Ranking variants of a minibinder against a YbjN domain-containing protein

Target, a YbjN domain-containing protein or one domain of it: MKFTSIIAGTALALALPVSAQAQTVTGANTDEILSVAQNYGEASLTKQSNGDPQITGKIGGIAYQVYFRNCTNNRNCEDLNFYLGFLDIKPSLEEINDWNFNKRFSRAYLDQDEDACVEMDLDLVQGVSTNYLDSQFSLWKMVVEQFSDHVGYDS

Starting binder, 87 residues: NTYASLRNKLQIRLASEDGNALKIFFKVEGDKVTATAEVPEGIKLTEEDAESLAKQLEIVIKDYSEELKEEARKAFEEVIKEIKENQ

Folding the sequences together gives this model.
């Protein structure tokens, strides 16, 4: 058997300038938001009962939700609500107040079943960069980890 | 102890506009999975809702063994069937 040598010709390099433009992400850009969530663990696009978008994800083995809010016809939503609730973890109101007094960027509460919950809101009406959105998911990761420790959840 | 019990529970959630949520809880004990649901009054589970919940389940159980995933899917299907039969 003979080896056929293929002489690679000079590649015509079209040096196209790639202009870096700031990406603007709104609540209409569900795939972009999902892509950012996926940098922090498994995440998938799901739906709320009213048809509005929802992201279900995991950070460090802890499942959380991102609700798209203030939507028009289930689209073009104005903001995101990050949500984490723990079934049957019932801290005292003093422990919840300690969180809210000492921690930034979130709000904690006991729901109707007295289960511990924490939320974070993000307004997207004016659009944000992808880097800004990533920083918000990084903050959410910190909230998930710290609130889990605060209420005594060990995976 | 509630903390110990919760460590083996998973939940998936279908939120509504007024803050009520259908919740399905999964308790994993070894290779067994059980599921229960809390169904708010007035919620009717559509096929689209069930599909959304199934996607949530797959995310939540992603790291399980294949045997445990199958047990979780069976528990999920049974709970969905019970919810549909009672609405």
């Amino acid at each position: 058997m003979k080896f056929t040598s293929i002489i690679a010709g000079t590649a015509l390099a079209l040096a196209l300038p790639v202009s870096a433009q700031a990406q603007t992400v709104t609540g209409a850009n569900t795939d972009e938001i999902l892509s950012v969530a996926q940098n922090y663990g498994e995440a998938s696009l799901t739906k709320q009962s009213n048809g509005d978008p929802q992201i279900t994800g995991k950070i460090g083995g802890i499942a959380y939700q991102v609700y798209f809010r203030n939507c028009t016809n289930n689209r073009n939503c104005e903001d995101l609500n990050f949500y984490l609730g723990f079934l049957d973890i019932k801290p005292s109101l003093e422990e919840i107040n300690d969180w809210n007094f000492n921690k930034r960027f979130s709000r904690a509460y006991l729901d109707q079943d007295e289960d511990a919950c924490v939320e974070m809101d993000l307004d997207l009406v004016q659009g944000v960069s992808t880097n800004y959105l990533d920083s918000q998911f990084s903050l959410w990761k910190m909230v998930v980890e710290q609130f889990s420790d605060h209420v005594g959840y060990d995976s | 102890n509630t903390y110990a019990s919760l460590r083996n529970k998973l939940q998936i959630r279908l939120a509504s506009e007024d803050g009520n949520a259908l919740k399905i809880f999964f308790k994993v004990e070894g290779d067994k999975v059980t599921a229960t649901a809390e169904v708010p009054e007035g919620i009717k589970l559509t096929e689209e809702d069930a599909e959304s919940l199934a996607k949530q389940l797959e995310i939540v159980i992603k790291d399980y063994s294949e045997e445990l995933k199958e047990e979780a899917r069976k528990a999920f299907e049974e709970v969905i069937k019970e919810i549909k039969e009672n609405q």

The site lay mainly on the target's strands, taking in Ala43 to Gln48, Thr56 to Lys58, Gln65, Tyr67, Arg69 and Tyr83 to Phe86. Target loops added residues such as Glu42, Ser49, Leu87 and Asp88. All structures and binding outcomes here were computed, and none was measured in an experiment. Each round mutated the template, meaning the best binder so far, and was compared with it.

1. Arg7Gly + Leu10Phe was predicted to strengthen binding. The starting binder could not be placed reliably on the target, so there were no earlier contacts to compare. Afterwards Gly7, in a binder loop, made no lasting contact, and Phe10, on the binder's first strand, only grazed target Leu87. These contacts did not explain the gain, and neither mutation could be credited alone. Both were carried forward.

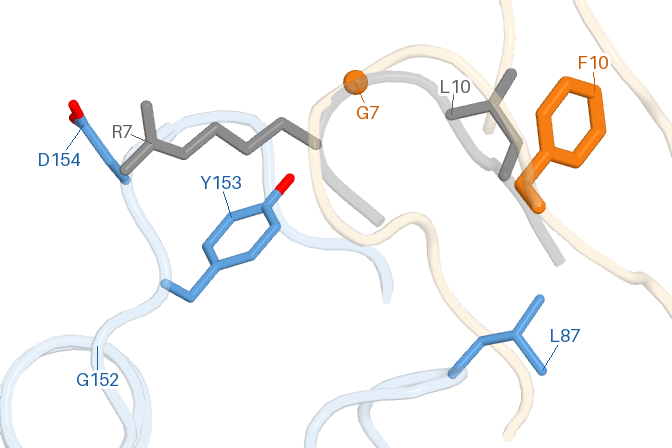
Arg7Gly + Leu10Phe, with old side chains in gray, new ones in orange, and target Leu87, Gly152, Tyr153 and Asp154 in blue. The close-ups each come from a single predicted structure, whose polar contacts are dashed; a bond that most other predictions lack is treated as absent in the text.

2. For Lys62Arg, the model expected binding to fall. Lys62, in a binder loop, rested against target Glu42. Arginine kept that contact and added a salt bridge, but binder Ile59 lost its packing on target Ser44. The bulkier side chain may have gained its charge pair at the expense of the neighboring helix's fit. The template kept lysine.

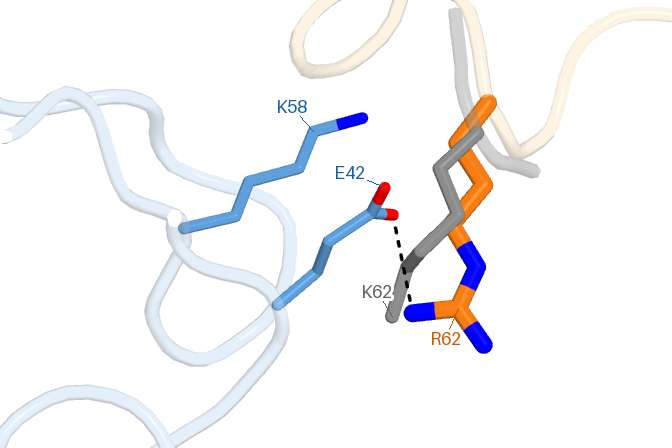
Lys62Arg with target Glu42 and Lys58.

3. The change was Lys9Glu, and the predicted hold on the target was far looser. Lys9, on the binder's first strand, had formed a salt bridge with target Asp88. With glutamate there, the binder no longer had a dependable placement. Reversing the charge probably turned attraction into repulsion, and the mutation was dropped.

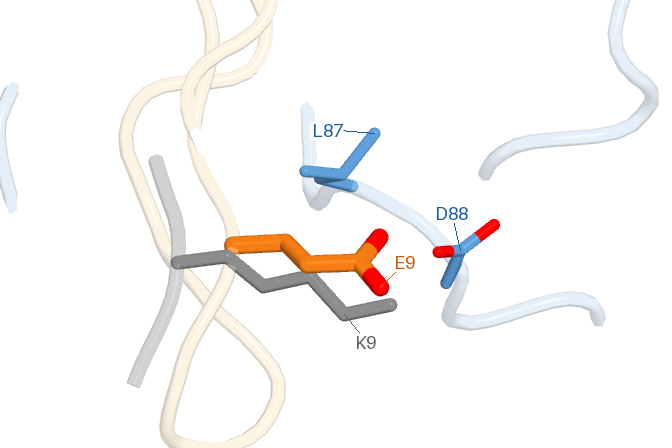
Lys9Glu with target Leu87 and Asp88.

4. Predicted binding after Lys62Asn was far better than the template's. Lysine had simply leaned on target Glu42, whereas asparagine kept that packing and hydrogen bonded to both Glu42 and target Lys58. A short, neutral amide can donate to an acid and accept from an amine, which probably suited this mixed-charge patch better than lysine or arginine did. Asn62 joined the template.

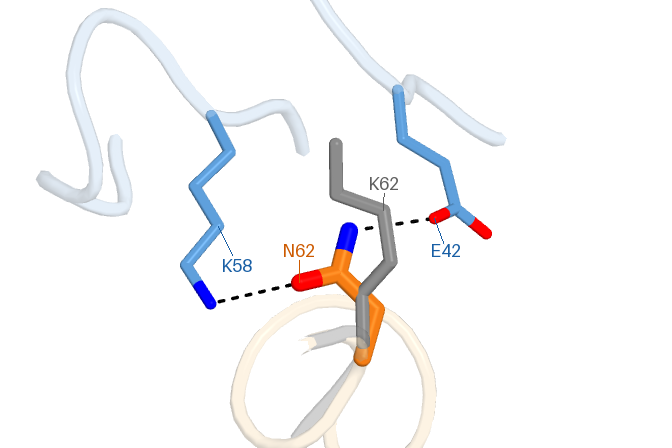
Lys62Asn with target Glu42 and Lys58.

5. The prediction was that Ser16Trp weakened binding greatly. Ser16, in a binder loop, had only brushed target Ser49. Tryptophan packed against that residue and hydrogen bonded to it through both backbone and side chain. The added contacts did not account for the loss, although so large a ring may have been hard for the loop to accommodate. Serine stayed.

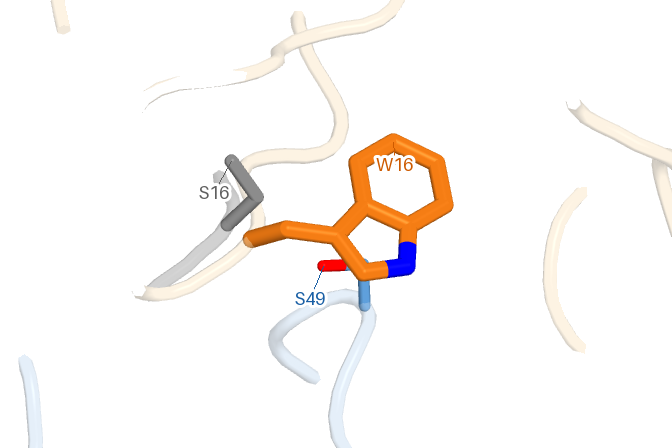
Ser16Trp with target Ser49.

6. For Ser52Lys, the model expected binding to fall steeply. Ser52, on the binder's first helix, had sat against target Lys47 and hydrogen bonded to its backbone. The lysine variant could not be docked with confidence. A long, positive side chain probably could not reproduce the hydroxyl's close approach, and Lys47 may also have repelled it. The template was unchanged.

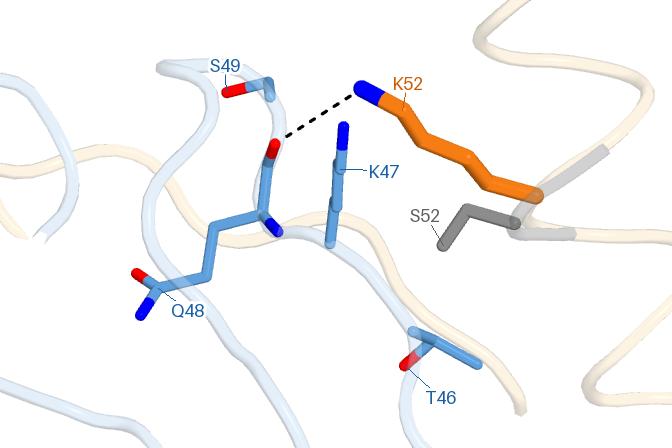
Ser52Lys with target Thr46, Lys47, Gln48 and Ser49.

7. With Lys9Tyr, the binder's modelled hold became much looser. Tyrosine lay against target Leu87 and Asp88 as lysine had, but a hydrogen bond replaced the salt bridge to Asp88. Together with the glutamate result, this suggested that the position needed a positive charge, for which packing and a neutral hydrogen bond were poor substitutes. Lys9 was retained.

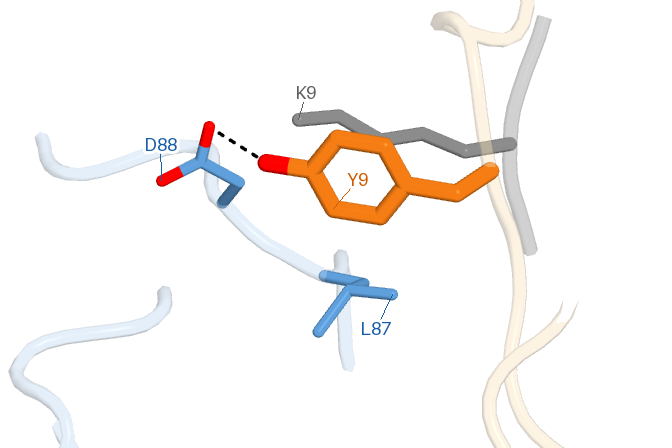
Lys9Tyr with target Leu87 and Asp88.

8. Computed binding after Ile59Ser was far worse than the template's. From the binder's first helix, Ile59 had covered target Glu42, Ala43, Ser44, Thr56 and Gly57, while its backbone hydrogen bonded to target Lys58. Serine left the binder without a reliable position. Small residues on a sheet leave room for a nonpolar side chain to settle, and serine was probably too small and polar to fill it. Isoleucine stayed.

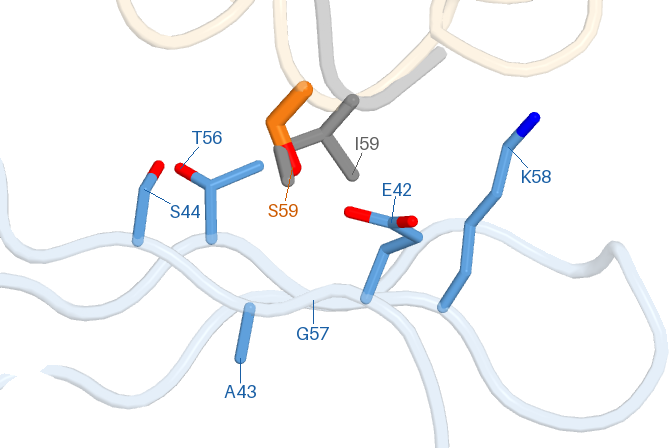
Ile59Ser with target Glu42 to Ser44 and Thr56 to Lys58.

9. Phe10Arg was predicted to weaken binding. Phenylalanine had made only glancing contact with target Leu87, and arginine instead brought a positive charge near target Lys58. Repulsion was a plausible cause of the loss, which came even though binder Asn62 gained packing against Lys58. The template kept Phe10.

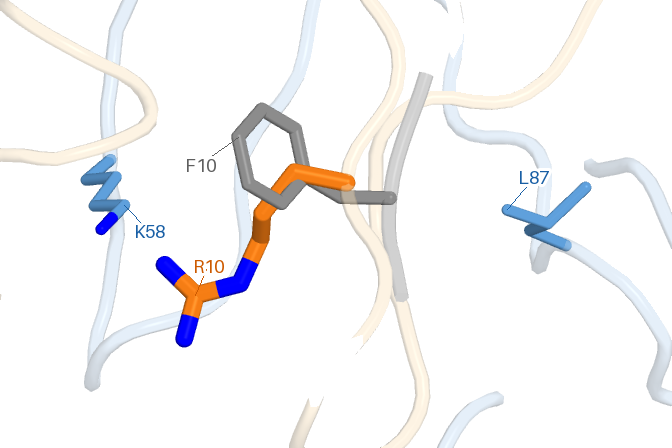
Phe10Arg with target Lys58 and Leu87.

10. For Ile59Thr, the model expected a large fall in binding. Threonine still packed against target Glu42, Ala43 and Thr56, and it hydrogen bonded to Ser44, but the packing on Ser44 and Gly57 and the backbone bond to Lys58 were gone. The binder shifted, its Asn62 lost the hydrogen bond to target Lys58, and its Glu38 came near the like-charged target Asp113. Threonine branches as isoleucine does, so nonpolar bulk seemed to be what was missing, as with serine. The mutation was discarded.

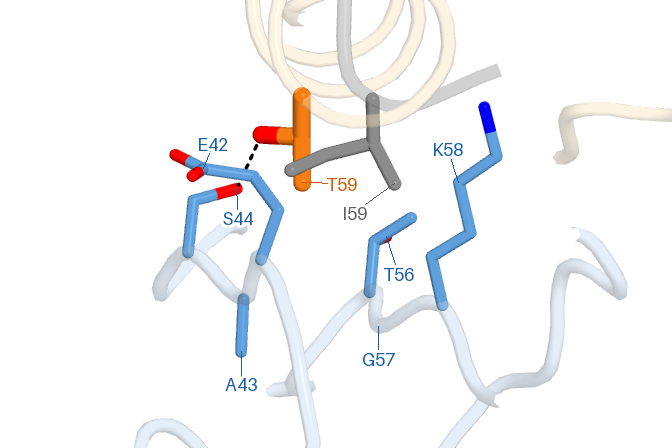
Ile59Thr with target Glu42 to Ser44 and Thr56 to Lys58.

11. The change was Ser16His, and the computed hold was looser. Histidine, like serine, only skimmed target Ser49, while binder Asn62 lost its packing on target Glu42. The local contacts gave no clear reason, though both ring-bearing replacements had now ranked below serine, which remained in the template.

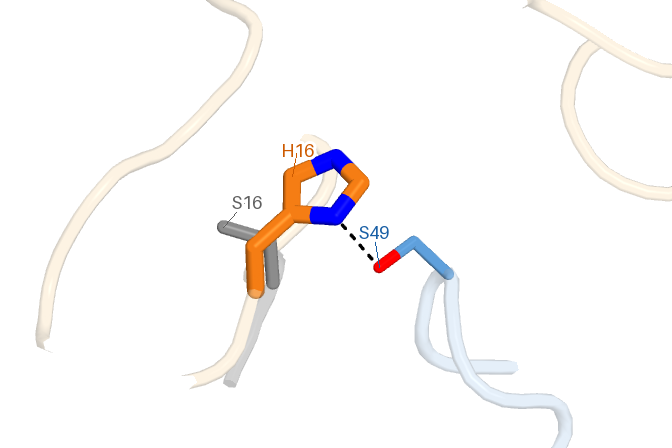
Ser16His with target Ser49.

12. Predicted binding after Glu17Arg was better than the template's. Glu17, in a binder loop, had no persistent target contact, whereas arginine lay against target Arg69 despite their like charges. Binder Ser16 gained packing on target Gln48 and a backbone hydrogen bond to target Ser49, and binder Ala4 gained a backbone-to-backbone bond with target Leu87. Binder Ala15 gave up a hydrogen bond to target Ser49 and its packing on target Tyr67. The flat ends of arginines can stack, so this contact and the rearrangement may have outweighed the repulsion. Arg17 was carried forward.

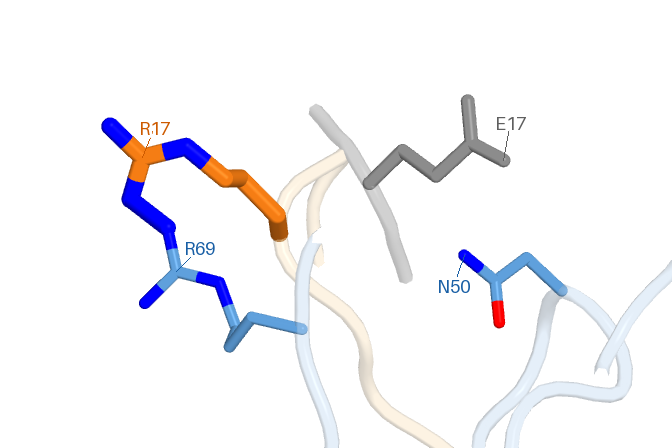
Glu17Arg with target Asn50 and Arg69.

13. The prediction was that Lys9Arg left binding about unchanged. Arginine preserved the packing and salt bridge with target Asp88, though not the packing on target Leu87. Elsewhere, binder Arg17 gained a hydrogen bond to target Asn81, and binder Gln56 lost its bond to target Gln65. This supported the inference that charge mattered more than exact shape at position 9. With no clear gain, lysine stayed.

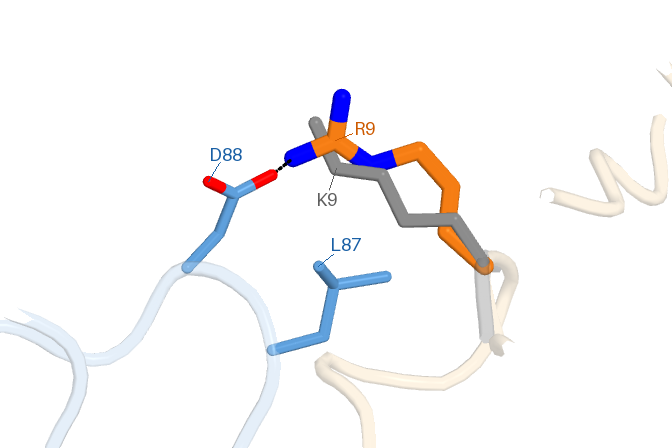
Lys9Arg with target Leu87 and Asp88.

14. For Ala15Arg + Ser16Ala, the model expected binding to fall. Ala15, on the binder's first strand, had shared a backbone-to-backbone hydrogen bond with target Ser49, whereas arginine only grazed target Gln48, Ser49, Gln54 and Tyr67. Ala16 kept serine's backbone bond to Ser49 and packing on target Asn50, but lost the side-chain bond to Ser49 and the packing on Gln48. Binder Ser5 and Gln56 lost hydrogen bonds to target Tyr153 and Gln65 respectively, and binder Leu14 came off Ser49, although binder Glu48 gained packing on target Lys47. A poorer fit around Ser49 was a likely cause, but neither mutation could be blamed alone. Neither was kept.

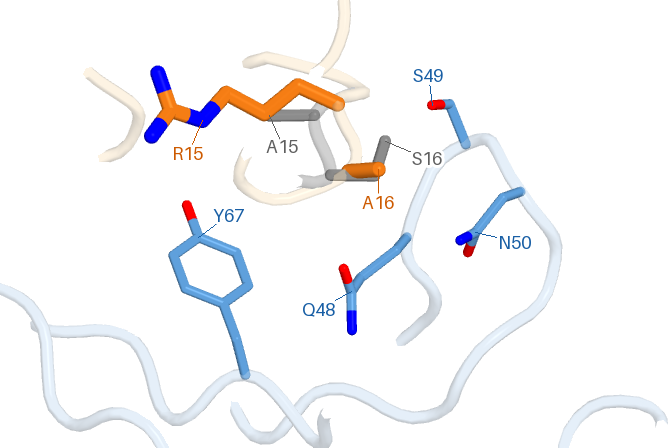
Ala15Arg + Ser16Ala with target Gln48, Ser49, Asn50 and Tyr67.

15. With Ile59Met + Asp63Arg, the predicted hold was far looser. Methionine retained much of isoleucine's contact but no longer packed on target Ser44 or Gly57. Asp63, in a binder loop, had formed a salt bridge with target Lys58, and arginine found no stable partner. Binder Ala4 also lost its backbone bond with target Leu87, and binder Gln56 lost its contacts with target Thr46 and Gln65. Poorer shape, the lost charge pair or both could have been responsible. The template stood.

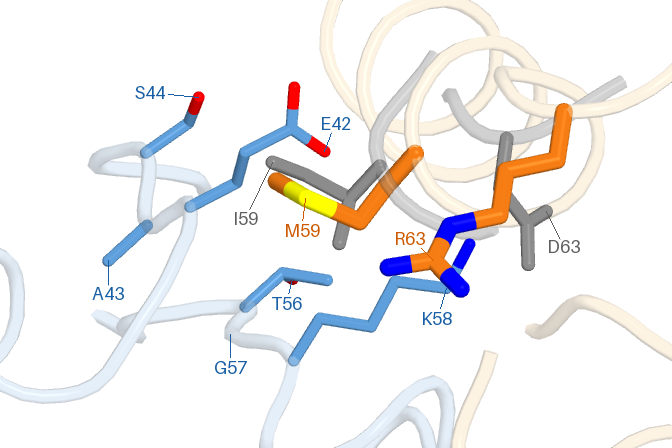
Ile59Met + Asp63Arg with target Glu42 to Ser44 and Thr56 to Lys58.

16. Modelled binding after Glu48Arg + Ile61Leu was worse than the template's. Both positions lay on the binder's first helix. Glu48 had formed a salt bridge with target Lys47, which arginine merely rested against. Leu61 touched target Lys58 as lightly as isoleucine had, and binder Asn62 lost its hydrogen bond to target Glu42. The missing polar contacts probably mattered, but the mutations were not tested separately. Both were dropped.

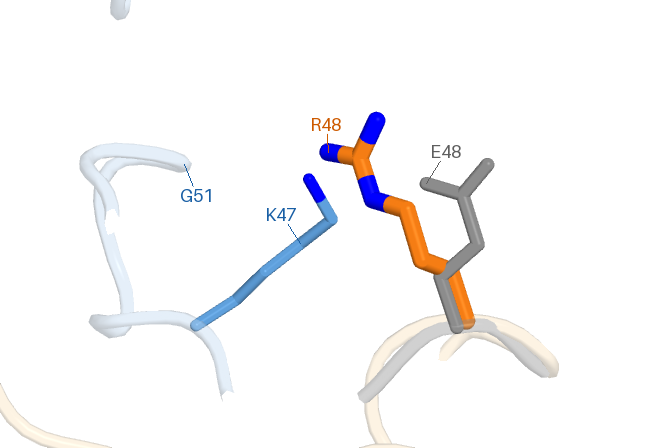
Glu48Arg with target Lys47 and Gly51.

The best design overall was the template from round 12, carrying Arg7Gly + Leu10Phe + Glu17Arg + Lys62Asn. It was predicted to bind far better than the start, with a confidently modelled interface.

Final binder: NTYASLGNKFQIRLASRDGNALKIFFKVEGDKVTATAEVPEGIKLTEEDAESLAKQLEIVINDYSEELKEEARKAFEEVIKEIKENQ

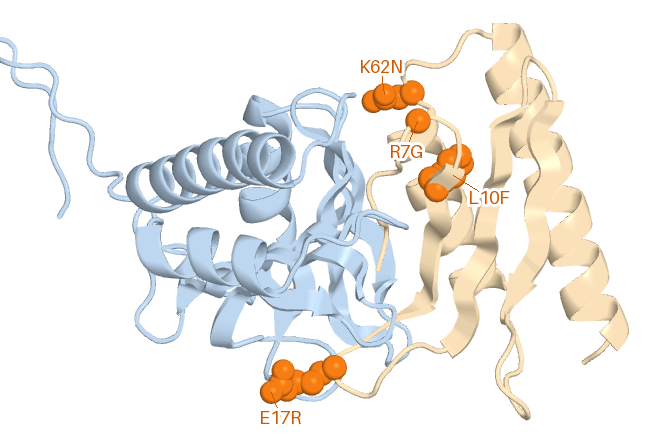
The whole final complex, with the target in pale blue, the binder in pale orange and the side chains that differ from the start as orange spheres.

Against this target, the predictions favored a nonpolar anchor surrounded by well-matched polar groups. The anchor was binder Ile59, spread over the target strands around Ala43 and Thr56. Nearby, they favored a neutral amide at binder position 62, linking target Glu42 and Lys58, and a small hydroxyl at position 52, reaching the backbone of target Lys47. Binder position 9 needed lysine or arginine opposite target Asp88. Acids at binder positions 48 and 63 paired with target Lys47 and Lys58, although their value was tested only in double mutations. Around target Ser49 and Arg69, the preferred binder residues were the compact Ala15 and Ser16, followed by Arg17.

The predictions disfavored small polar residues at binder position 59, loss of the positive charge at 9, rings at 16, and positive side chains at 10, 52 or 62, near the target's lysines. Extra contacts alone were a poor guide, as Arg62 and Trp16 showed, so each side chain was best judged together with what happened across the rest of the interface.